An arginine set beside a histidine in a surface loop was the most distinctive residue of the site examined here, on a phospholipase C from Actinomycetes. The binder was an antibody Fv, with VH and VL each numbered sequentially along the chain. Every structure and every conclusion about binding came from computational prediction, and none from measurement.

Target sequence: MHGEAVALRLGNASASSAHFAVHSGAGAPPSSVDVLGEAVVSVPVRDSYRLAVQGPDRFRFELSGSRTGEAAGVDVQARHTEHGLALELRNDGPQDITLRLRSVGHPGHEEQVRVAAGGAQPLAWPTHRGWYDVEITTPQDTTYRCRVTGRSDDARATG

Starting design: VH: EVKLEESGGGLVQPGGSMKLSCVASGFTLDSYVINWVRQSPEKGLEWVAEILIPEDEAVTYYAESVKGRFTISSDKSKRSVYLQMNNLRAEDTGIYFCSLILNTEQYWGQGTLVTVSS VL: QAVVTQESALTTSPGETVTLTCRSSTGAITKKTALNWVQEKPDHLFTGLIGGTTIRQPGVPARFSGSLIGDKAALTITGAQTDDEAIYFCALITDDGIVFGGGTKLTVL

A model of the two together, with the target as the first chain:
């Protein structure tokens, strides 16, 4: 809570604003933010955290971990492109981290990516019929889990 | 252990109809993809239809050769997928498999023979 | 429309290393391509071997590996066994369905 937060980077490339709902635990009411372009939202957390973000195009971002874990400095950004999903894996931590990425439930891909301390790695992720569901973990921090789910722009799945 | 079991094949006349079933079990994911694939001596392995299970509602896709004649559907509570085949033609003859794809893993049933002959 | 091309037949001997290849008409196969290798044994017994071009499916013997050779996907059997005699299909998973190759008949003599 005090001085400790998870920063969420929310983007919207369309000409109109997009609504995001942020859930920060069982029983807590969600908070909302409307985004045109890009916004960074800080979510105060305790030592252990679990949060979810719901956005347009069935976008869902789930994050859990520990502020004292080796993956505490990891930042995952997801952006839709004409050809699928673009991820940026950033490591603001003091040590190199190896991230394991795998598709969930869809035909897809699995990959390990090393992100140097203070570094970032862009990564194009394949979709299936515009769908993606990517789980990100690391053996260096078993408390860490990130999952990014949605449908890319070529599907036009917004209702 | 992932298991798939097809049923419902048999002999049918051209223009007739047939419904195939596939029961899928042995995995814990709540979303997955099932395909129908058929095999014939003339065409080898041929993709027929796909269902994405689920999302709030299943999404379906068809090979051009079967569009309008075949309908894929599901009953998620029974972990079952169906292929309704109408207006059958001789070229639809083959062994029909359901295939489950989970990420980079692909699982196959034993197949069920469909023969379209007068 | 993608066309997937495989060798029609290959012959090897027990203990030898053999490599099967798979080419897509739509472009180079990469490690991110959703491409599967599938084994068919009698009678119509299909077993998934490799997915995501390079990822061995759980329970598949370690002698099977998936890789890239230039623009092609490759399935390598290191130390072939007589029960590896089978037909091997390459399956390219696309947004327009699954495109199968014609299959490679592997004979182990």
């Amino acid at each position: 809570m005090h001085g400790e937060a998870v920063a969420l980077r929310l983007g919207n490339a369309s000409a109109s604003s997009a609504h995001f709902a942020v859930h920060s635990g069982a029983g807590a009411p969600p908070s909302s933010v409307d985004v045109l372009g890009e916004a960074v939202v800080s979510v105060p957390v305790r030592d252990s955290y679990r949060l979810a973000v719901q956005g347009p195009d069935r976008f869902r971002f789930e994050l859990s971990g520990s502020r004292t874990g080796e993956a505490a400095g990891v930042d995952v950004q997801a952006r839709h492109t004409e050809h699928g999903l673009a991820l940026e894996l950033r490591n603001d931590g003091p040590q190199d981290i190896t991230l394991r990425l795998r598709s969930v439930g869809h035909p897809g891909h699995e990959e390990q990516v090393r992100v140097a301390a203070g570094g970032a790695q862009p990564l194009a992720w394949p979709t299936h019929r515009g769908w993606y569901d990517v789980e990100i973990t690391t053996p260096q921090d078993t408390t860490y889990r990130c999952r990014v789910t949605g449908r890319s722009d070529d599907a036009r799945a917004t209702g | 252990e992932v298991k798939l079991e097809e049923s419902g094949g048999g002999l049918v006349q051209p223009g007739g109809s047939m419904k195939l079933s596939c029961v899928a079990s042995g995995f814990t994911l709540d979303s997955y993809v099932i395909n129908w694939v058929r095999q014939s001596p003339e065409k080898g392995l041929e993709w027929v239809a796909e269902i994405l299970i689920p999302e709030d509602e299943a999404v379906t896709y068809y090979a051009e050769s079967v569009k309008g004649r075949f309908t894929i559907s599901s009953d998620k509570s029974k972990r079952s997928v169906y292929l309704q085949m109408n207006n059958l033609r001789a070229e639809d003859t083959g062994i029909y498999f359901c295939s489950l794809i989970l990420n980079t893993e692909q699982y196959w049933g034993q197949g069920t023979l469909v023969t379209v002959s007068s | 429309q993608a066309v997937v091309t495989q060798e029609s037949a290959l012959t090897t001997s027990p203990g030898e290393t053999v490599t099967l290849t798979c080419r897509s008409s739509t472009g180079a196969i990469t490690k991110k391509t959703a491409l599967n290798w599938v084994q068919e044994k009698p009678d119509h017994l299909f077993t998934g071997l490799i997915g995501g071009t390079t990822i061995r499916q759980p329970g598949v013997p370690a002698r099977f590996s998936g890789s890239l050779i230039g623009d092609k996907a490759a399935l390598t059997i290191t130390g072939a066994q007589t029960d590896d005699e089978a037909i091997y299909f390459c399956a390219l998973i696309t947004d327009d369905g699954i495109v199968f190759g014609g299959g490679t008949k592997l004979t182990v003599l």

Residues without a VH or VL label belong to the target. The arginine, R129, lay in the loop from P126 to G130, and a neighbouring loop ran from V104 to H109. In the starting model, VH E50, VH Y61 and VL D95 surrounded R129, while VH V33, VH I101 and VL I93 rested against P107. Each step edited the best design so far, called the parent, and was judged against it.

## Step 1: VH position 50

VH E50->K, in CDR-H2, greatly weakened predicted binding to the target. The glutamate had formed a salt bridge with R129, lain against its side chain and hydrogen-bonded to H128. With lysine, the complex could not be modelled reliably, so no new contacts could be assigned. Placing a positive charge beside R129 probably replaced attraction with repulsion. The parent was kept.

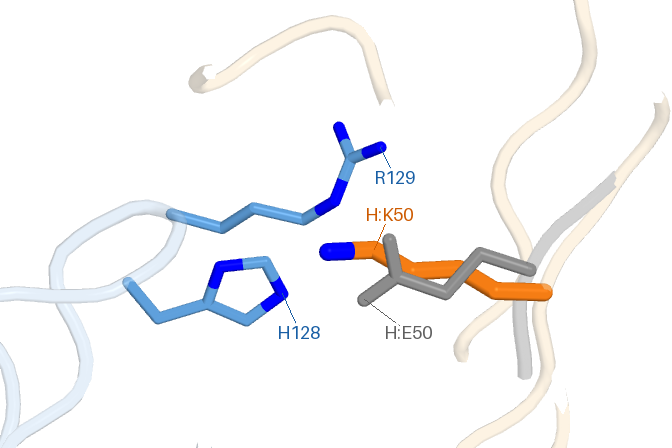
VH E50->K near H128 and R129, with the variant superimposed on the parent's pose, the old side chain gray, the new one orange and target residues blue. The close-ups each come from a single predicted structure, whose polar contacts are dashed; only those that persist from model to model count as bonds in the text.

## Step 2: VH position 54

With VH P54->D, also in CDR-H2, predicted affinity improved over the parent. The proline had made no consistent contact with the target, whereas the aspartate formed a salt bridge with R58 and packed against W131. The gain plausibly came from giving an idle position a charge complementary to the nearby arginine. This variant became the parent.

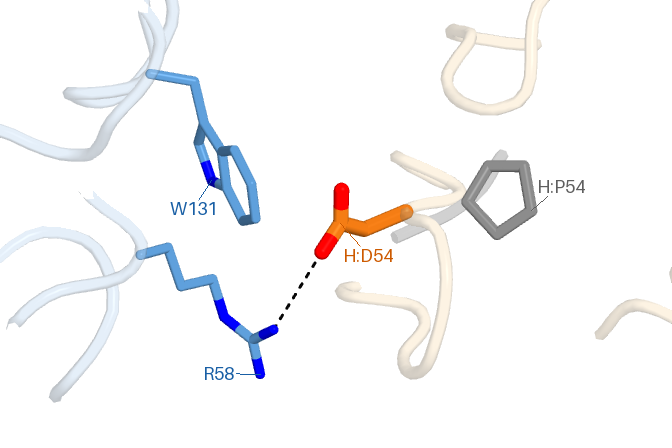
VH P54->D with R58 and W131.

## Step 3: VL position 34

The next edit was VL A34->L, in CDR-L1, and its modelled effect was a tighter hold on the target. Alanine had only grazed G108. Leucine reached P107 and G108 in one loop and P126 and H128 in the other, which suggested that its larger nonpolar side chain filled a gap between them.

Elsewhere, VH D54 gained packing and a hydrogen bond with H106, and VL K32 formed a salt bridge with E111. VH N103 lost its hydrogen bonds to the backbone of S103 and H106, and VL I93 lost contact with P107. The leucine was carried forward.

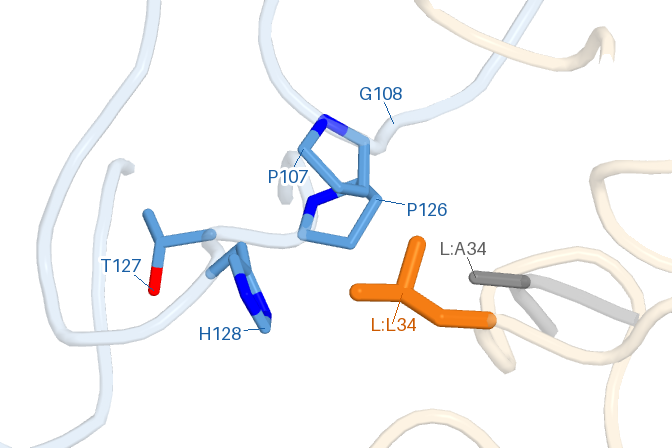
VL A34->L with P107, G108, P126, T127 and H128.

## Step 4: VH positions 31 and 104

VH S31->N in CDR-H1, together with VH T104->A in CDR-H3, left the predicted hold looser than the parent's. The asparagine hydrogen-bonded to D133 but gave up the serine's packing on H106. The alanine lost the threonine's contact with H109 and only brushed G108, while VH E57 came to lie against R58. Reduced packing on the two histidines may have outweighed the new contacts, although the loss could not be assigned to either edit alone. Neither was retained.

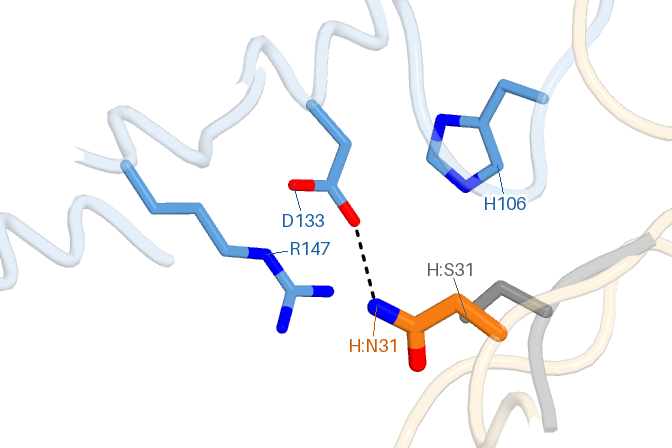
VH S31->N with H106, D133 and R147.

## Step 5: VH position 102 and VL position 34

VH L102->Y in CDR-H3 and VL L34->Y together left predicted binding essentially unchanged. VH Y102 packed on V104 and G105, where leucine had scarcely reached G105. VL Y34 kept the contacts of the leucine it replaced, extended to T127 and hydrogen-bonded to the backbone of P126 and T127.

Against these additions, VH D54 lost its packing on H106 and VH T104 lost contact with H109, while VH N103 changed its hydrogen-bonding partners. The aromatic rings appeared to fit, but perhaps at the expense of neighbouring contacts. The parent stood.

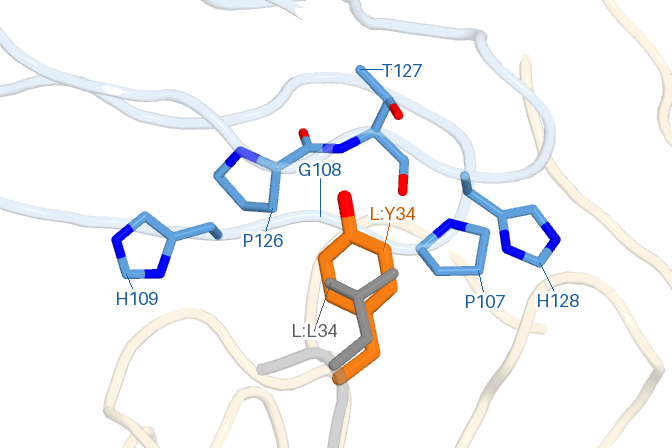
VL L34->Y with P107, G108, H109, P126, T127 and H128.

## Step 6: VH position 31

With VH S31->K, predicted affinity stayed near that of the parent. Lysine preserved the packing on H106 and reached D133 to form a salt bridge, but it also came close to the positive charge of R147. Attraction and repulsion may have roughly cancelled on this mixed surface. Renewed contacts of VH N103 with H106 and of VL I93 with P107 brought no evident benefit, and the edit was not adopted at this step.

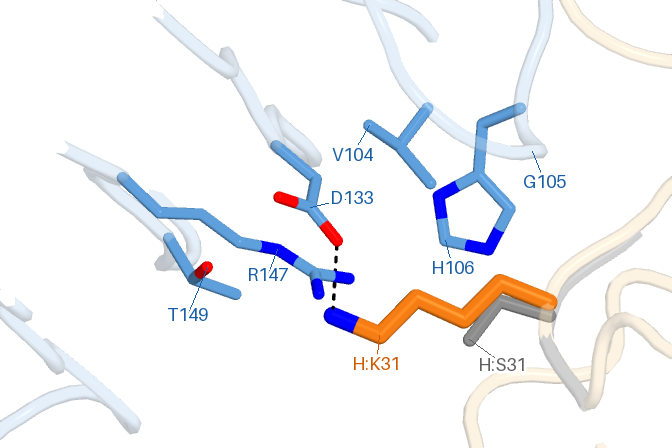
VH S31->K with V104, G105, H106, D133, R147 and T149.

## Step 7: VH position 50

The edit was VH E50->V, and the computed hold on the target became far looser. No dependable model of the complex emerged. Valine is short and nonpolar, and could supply neither the salt bridge to R129 nor the hydrogen bond to H128. Because it is also uncharged, the result suggested that losing the glutamate was costly even without the repulsion inferred for lysine. The glutamate was kept.

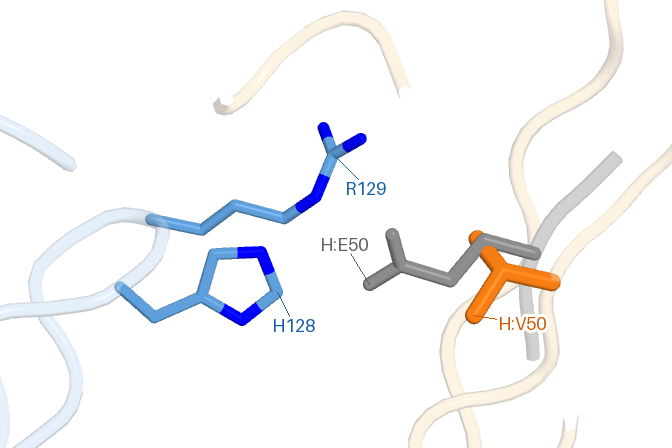
VH E50->V with H128 and R129.

## Step 8: VH position 54 and VL position 32

VH D54->P, combined with VL K32->Y in CDR-L1, left the predicted hold much as it was. Restoring proline removed the aspartate's contacts with R58, H106 and W131. VH L52 also lost contact with H106, and VH E57 lost a salt bridge to R58.

At VL 32, tyrosine kept the packing on H109 and P126, added W125 and met E111 through packing and a hydrogen bond instead of a salt bridge. The lysine's bond to the A124 backbone disappeared, while VH Y61 gained one to R151. Since aspartate had been favored in step 2, the tyrosine may have offset its removal, but it was not tested alone. The parent was retained.

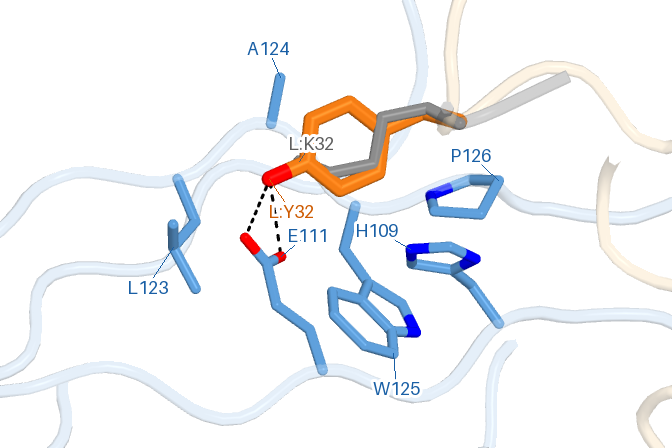
VL K32->Y with H109, E111, L123, A124, W125 and P126.

## Step 9: VL position 96

VL D96->E, in CDR-L3, made no appreciable difference to predicted binding. Both residues made only glancing contact with R129. The extra methylene preserved the charge without creating an interaction, as might be expected at the rim of an interface, and the edit was set aside.

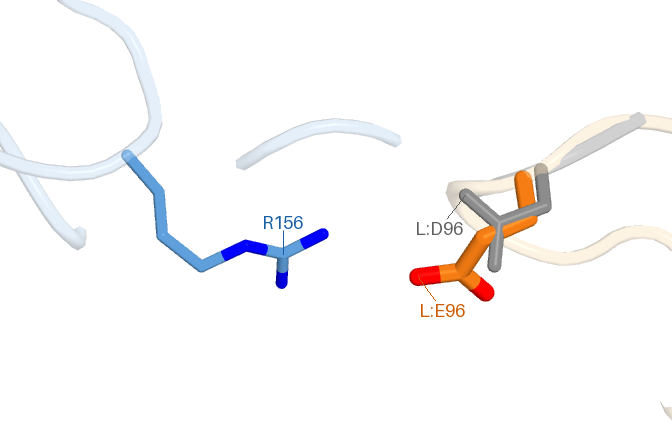
VL D96->E with R156.

## Step 10: VH position 102

After VH L102->M, computed affinity remained at about the parent's level. The flexible methionine settled against G105, which leucine had hardly reached. Glycine offers little surface to bury, which may explain why closer contact here counted for so little. Leucine was kept.

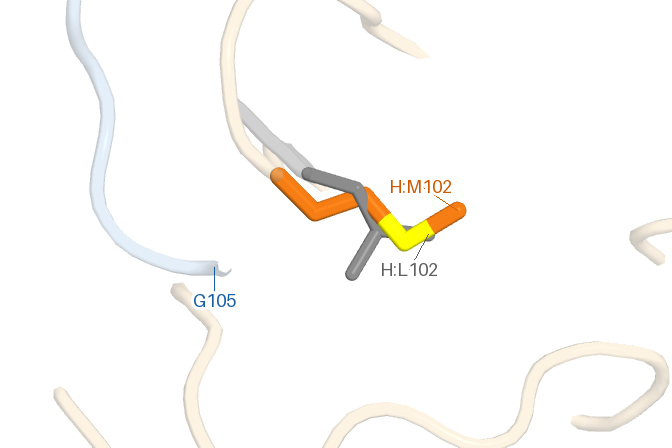
VH L102->M with G105.

## Step 11: VH position 33

The edit was VH V33->Y, in CDR-H1, and the predicted result was a much looser hold. Valine had packed on P107 alone. Tyrosine also touched H106 and H128 and hydrogen-bonded to the H128 backbone, and VH D56 gained a salt bridge with R58. However, both VH L52 and VH D54 lost their contacts with H106. The ring may have been too bulky for this position and disturbed the fit of CDR-H2, although the contacts alone did not account for so large a loss. The edit was discarded.

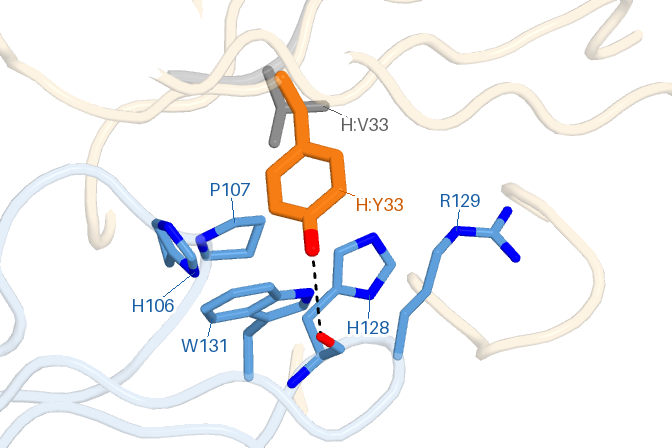
VH V33->Y with H106, P107, H128, R129 and W131.

## Step 12: VH position 50

VH E50->D left the modelled hold far looser than the parent's. Aspartate still formed a salt bridge with R129, but lost the packing against it and the hydrogen bond to H128. VH D54 also parted from H106, and VH N103 lost a backbone hydrogen bond with G105. Taken with the lysine and valine results, this implied that the position needed the reach of glutamate as well as its charge. The parent again stood.

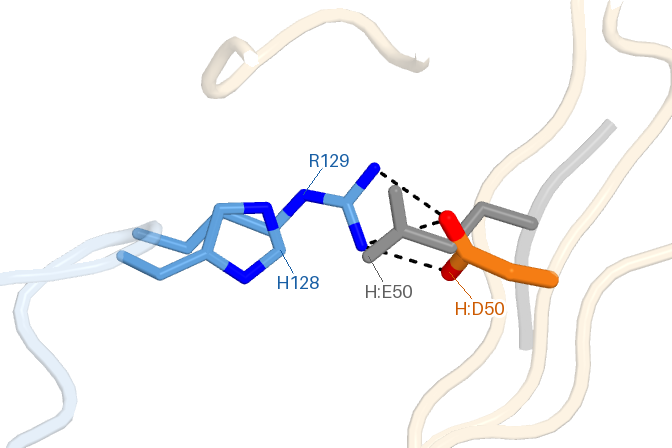
VH E50->D with H128 and R129.

## Step 13: VH position 31 and VL position 32

VH S31->K and VL K32->I together strengthened predicted binding. VH K31 again packed on H106 and paired with D133, close to R147. VL I32 gave up the salt bridge with E111 and the hydrogen bond to the A124 backbone, and instead packed on A124 as well as H109 and P126. A branched nonpolar side chain plausibly suited this patch of rings and a methyl group.

VH I53 gained a backbone hydrogen bond to H106 as VH D54 lost its own bond to that residue, and VH N103 bonded to the backbone of S103 and H109. Because VH S31->K alone had been neutral on the same parent, the gain probably required the isoleucine, either by itself or in combination with the lysine. Both edits were carried forward.

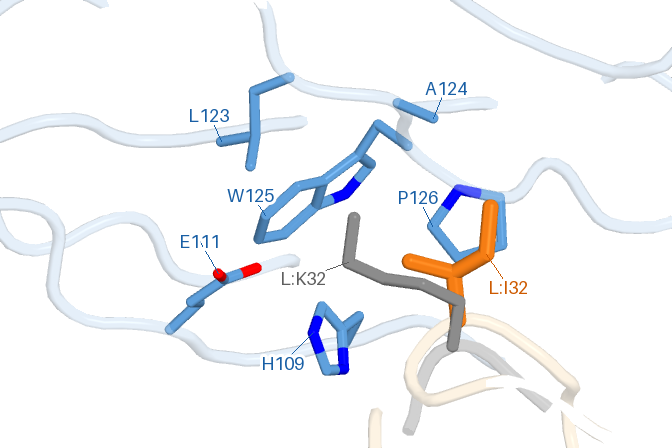
VL K32->I with H109, E111, L123, A124, W125 and P126.

## Step 14: VH position 29

With VH L29->T, in CDR-H1, predicted affinity was much the same as the parent's. Leucine by now only skimmed V104 and G105, and the smaller, more polar threonine made no lasting contact. Little seemed to depend on this peripheral packing, and the edit was not adopted.

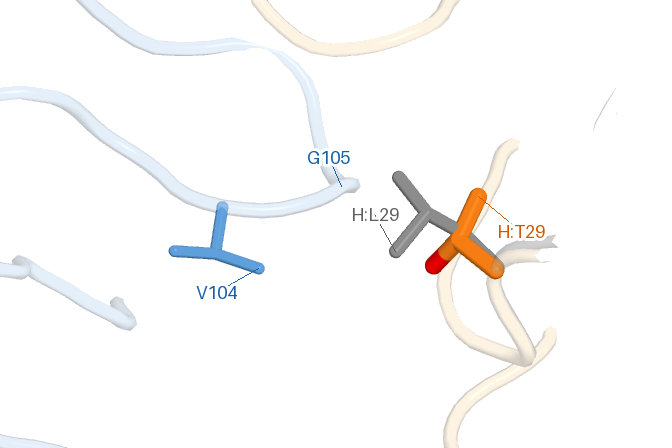
VH L29->T with V104 and G105.

## Step 15: VL positions 32 and 95

The edits were VL I32->R and, in CDR-L3, VL D95->N, and the predicted hold was neither tighter nor looser. Arginine kept the packing on H109 and P126, exchanged A124 for L123 and formed a salt bridge with E111. Asparagine reproduced the aspartate's packing and hydrogen bonds with R129. Those bonds involved backbone atoms, which suggested that charge mattered little at VL 95, although the edit was not isolated. The parent was kept.

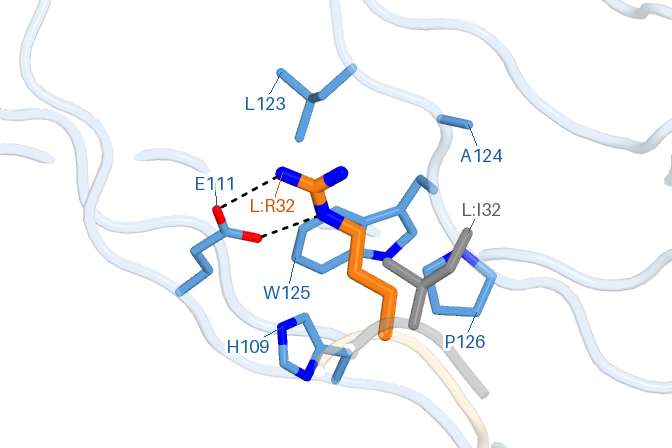
VL I32->R with H109, E111, L123, A124, W125 and P126.

## The resulting design

The best design was that of step 13, carrying VH S31->K, VH P54->D, VL K32->I and VL A34->L. It was predicted to bind far better than the starting design, and its interface was modelled with confidence.

Final design: VH: EVKLEESGGGLVQPGGSMKLSCVASGFTLDKYVINWVRQSPEKGLEWVAEILIDEDEAVTYYAESVKGRFTISSDKSKRSVYLQMNNLRAEDTGIYFCSLILNTEQYWGQGTLVTVSS VL: QAVVTQESALTTSPGETVTLTCRSSTGAITKITLLNWVQEKPDHLFTGLIGGTTIRQPGVPARFSGSLIGDKAALTITGAQTDDEAIYFCALITDDGIVFGGGTKLTVL

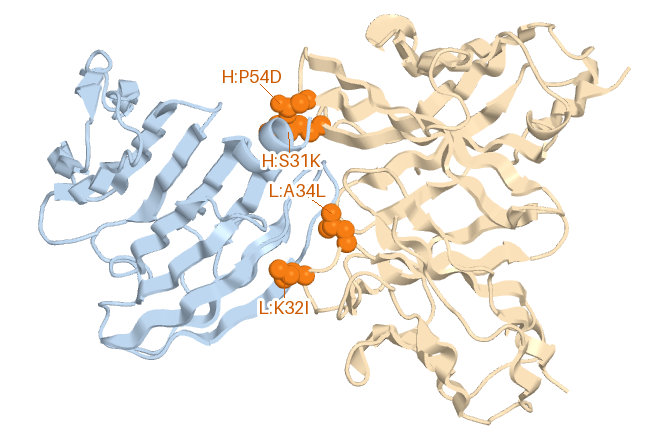
The whole final complex, with the target pale blue, the binder pale orange and side chains that differ from the start as orange spheres.

The predictions favored, above all, glutamate at VH 50, long enough to engage both H128 and R129, with VH Y61 and VL D95 also enclosing the arginine. They favored compact nonpolar packing on P107 from VH V33, alongside VH I101, and a larger residue such as leucine at VL 34 to span the two loops. Aspartate was favored over proline at VH 54, where it finally lay against H106 and W131 while VH E57 paired with R58. Isoleucine at VL 32 was favored in company with VH K31, though tyrosine and arginine appeared to be tolerated in other combinations. VH N103 supplied hydrogen bonds to the target's backbone.

The changes to avoid, according to these models, were reversing the charge of VH E50, removing it or shortening its side chain, placing a bulky ring at VH 33, and giving up packing on H106 and H109 together. Edits at VH 29, VH 102 and VL 96 offered little, and additional contacts did not in themselves predict tighter binding.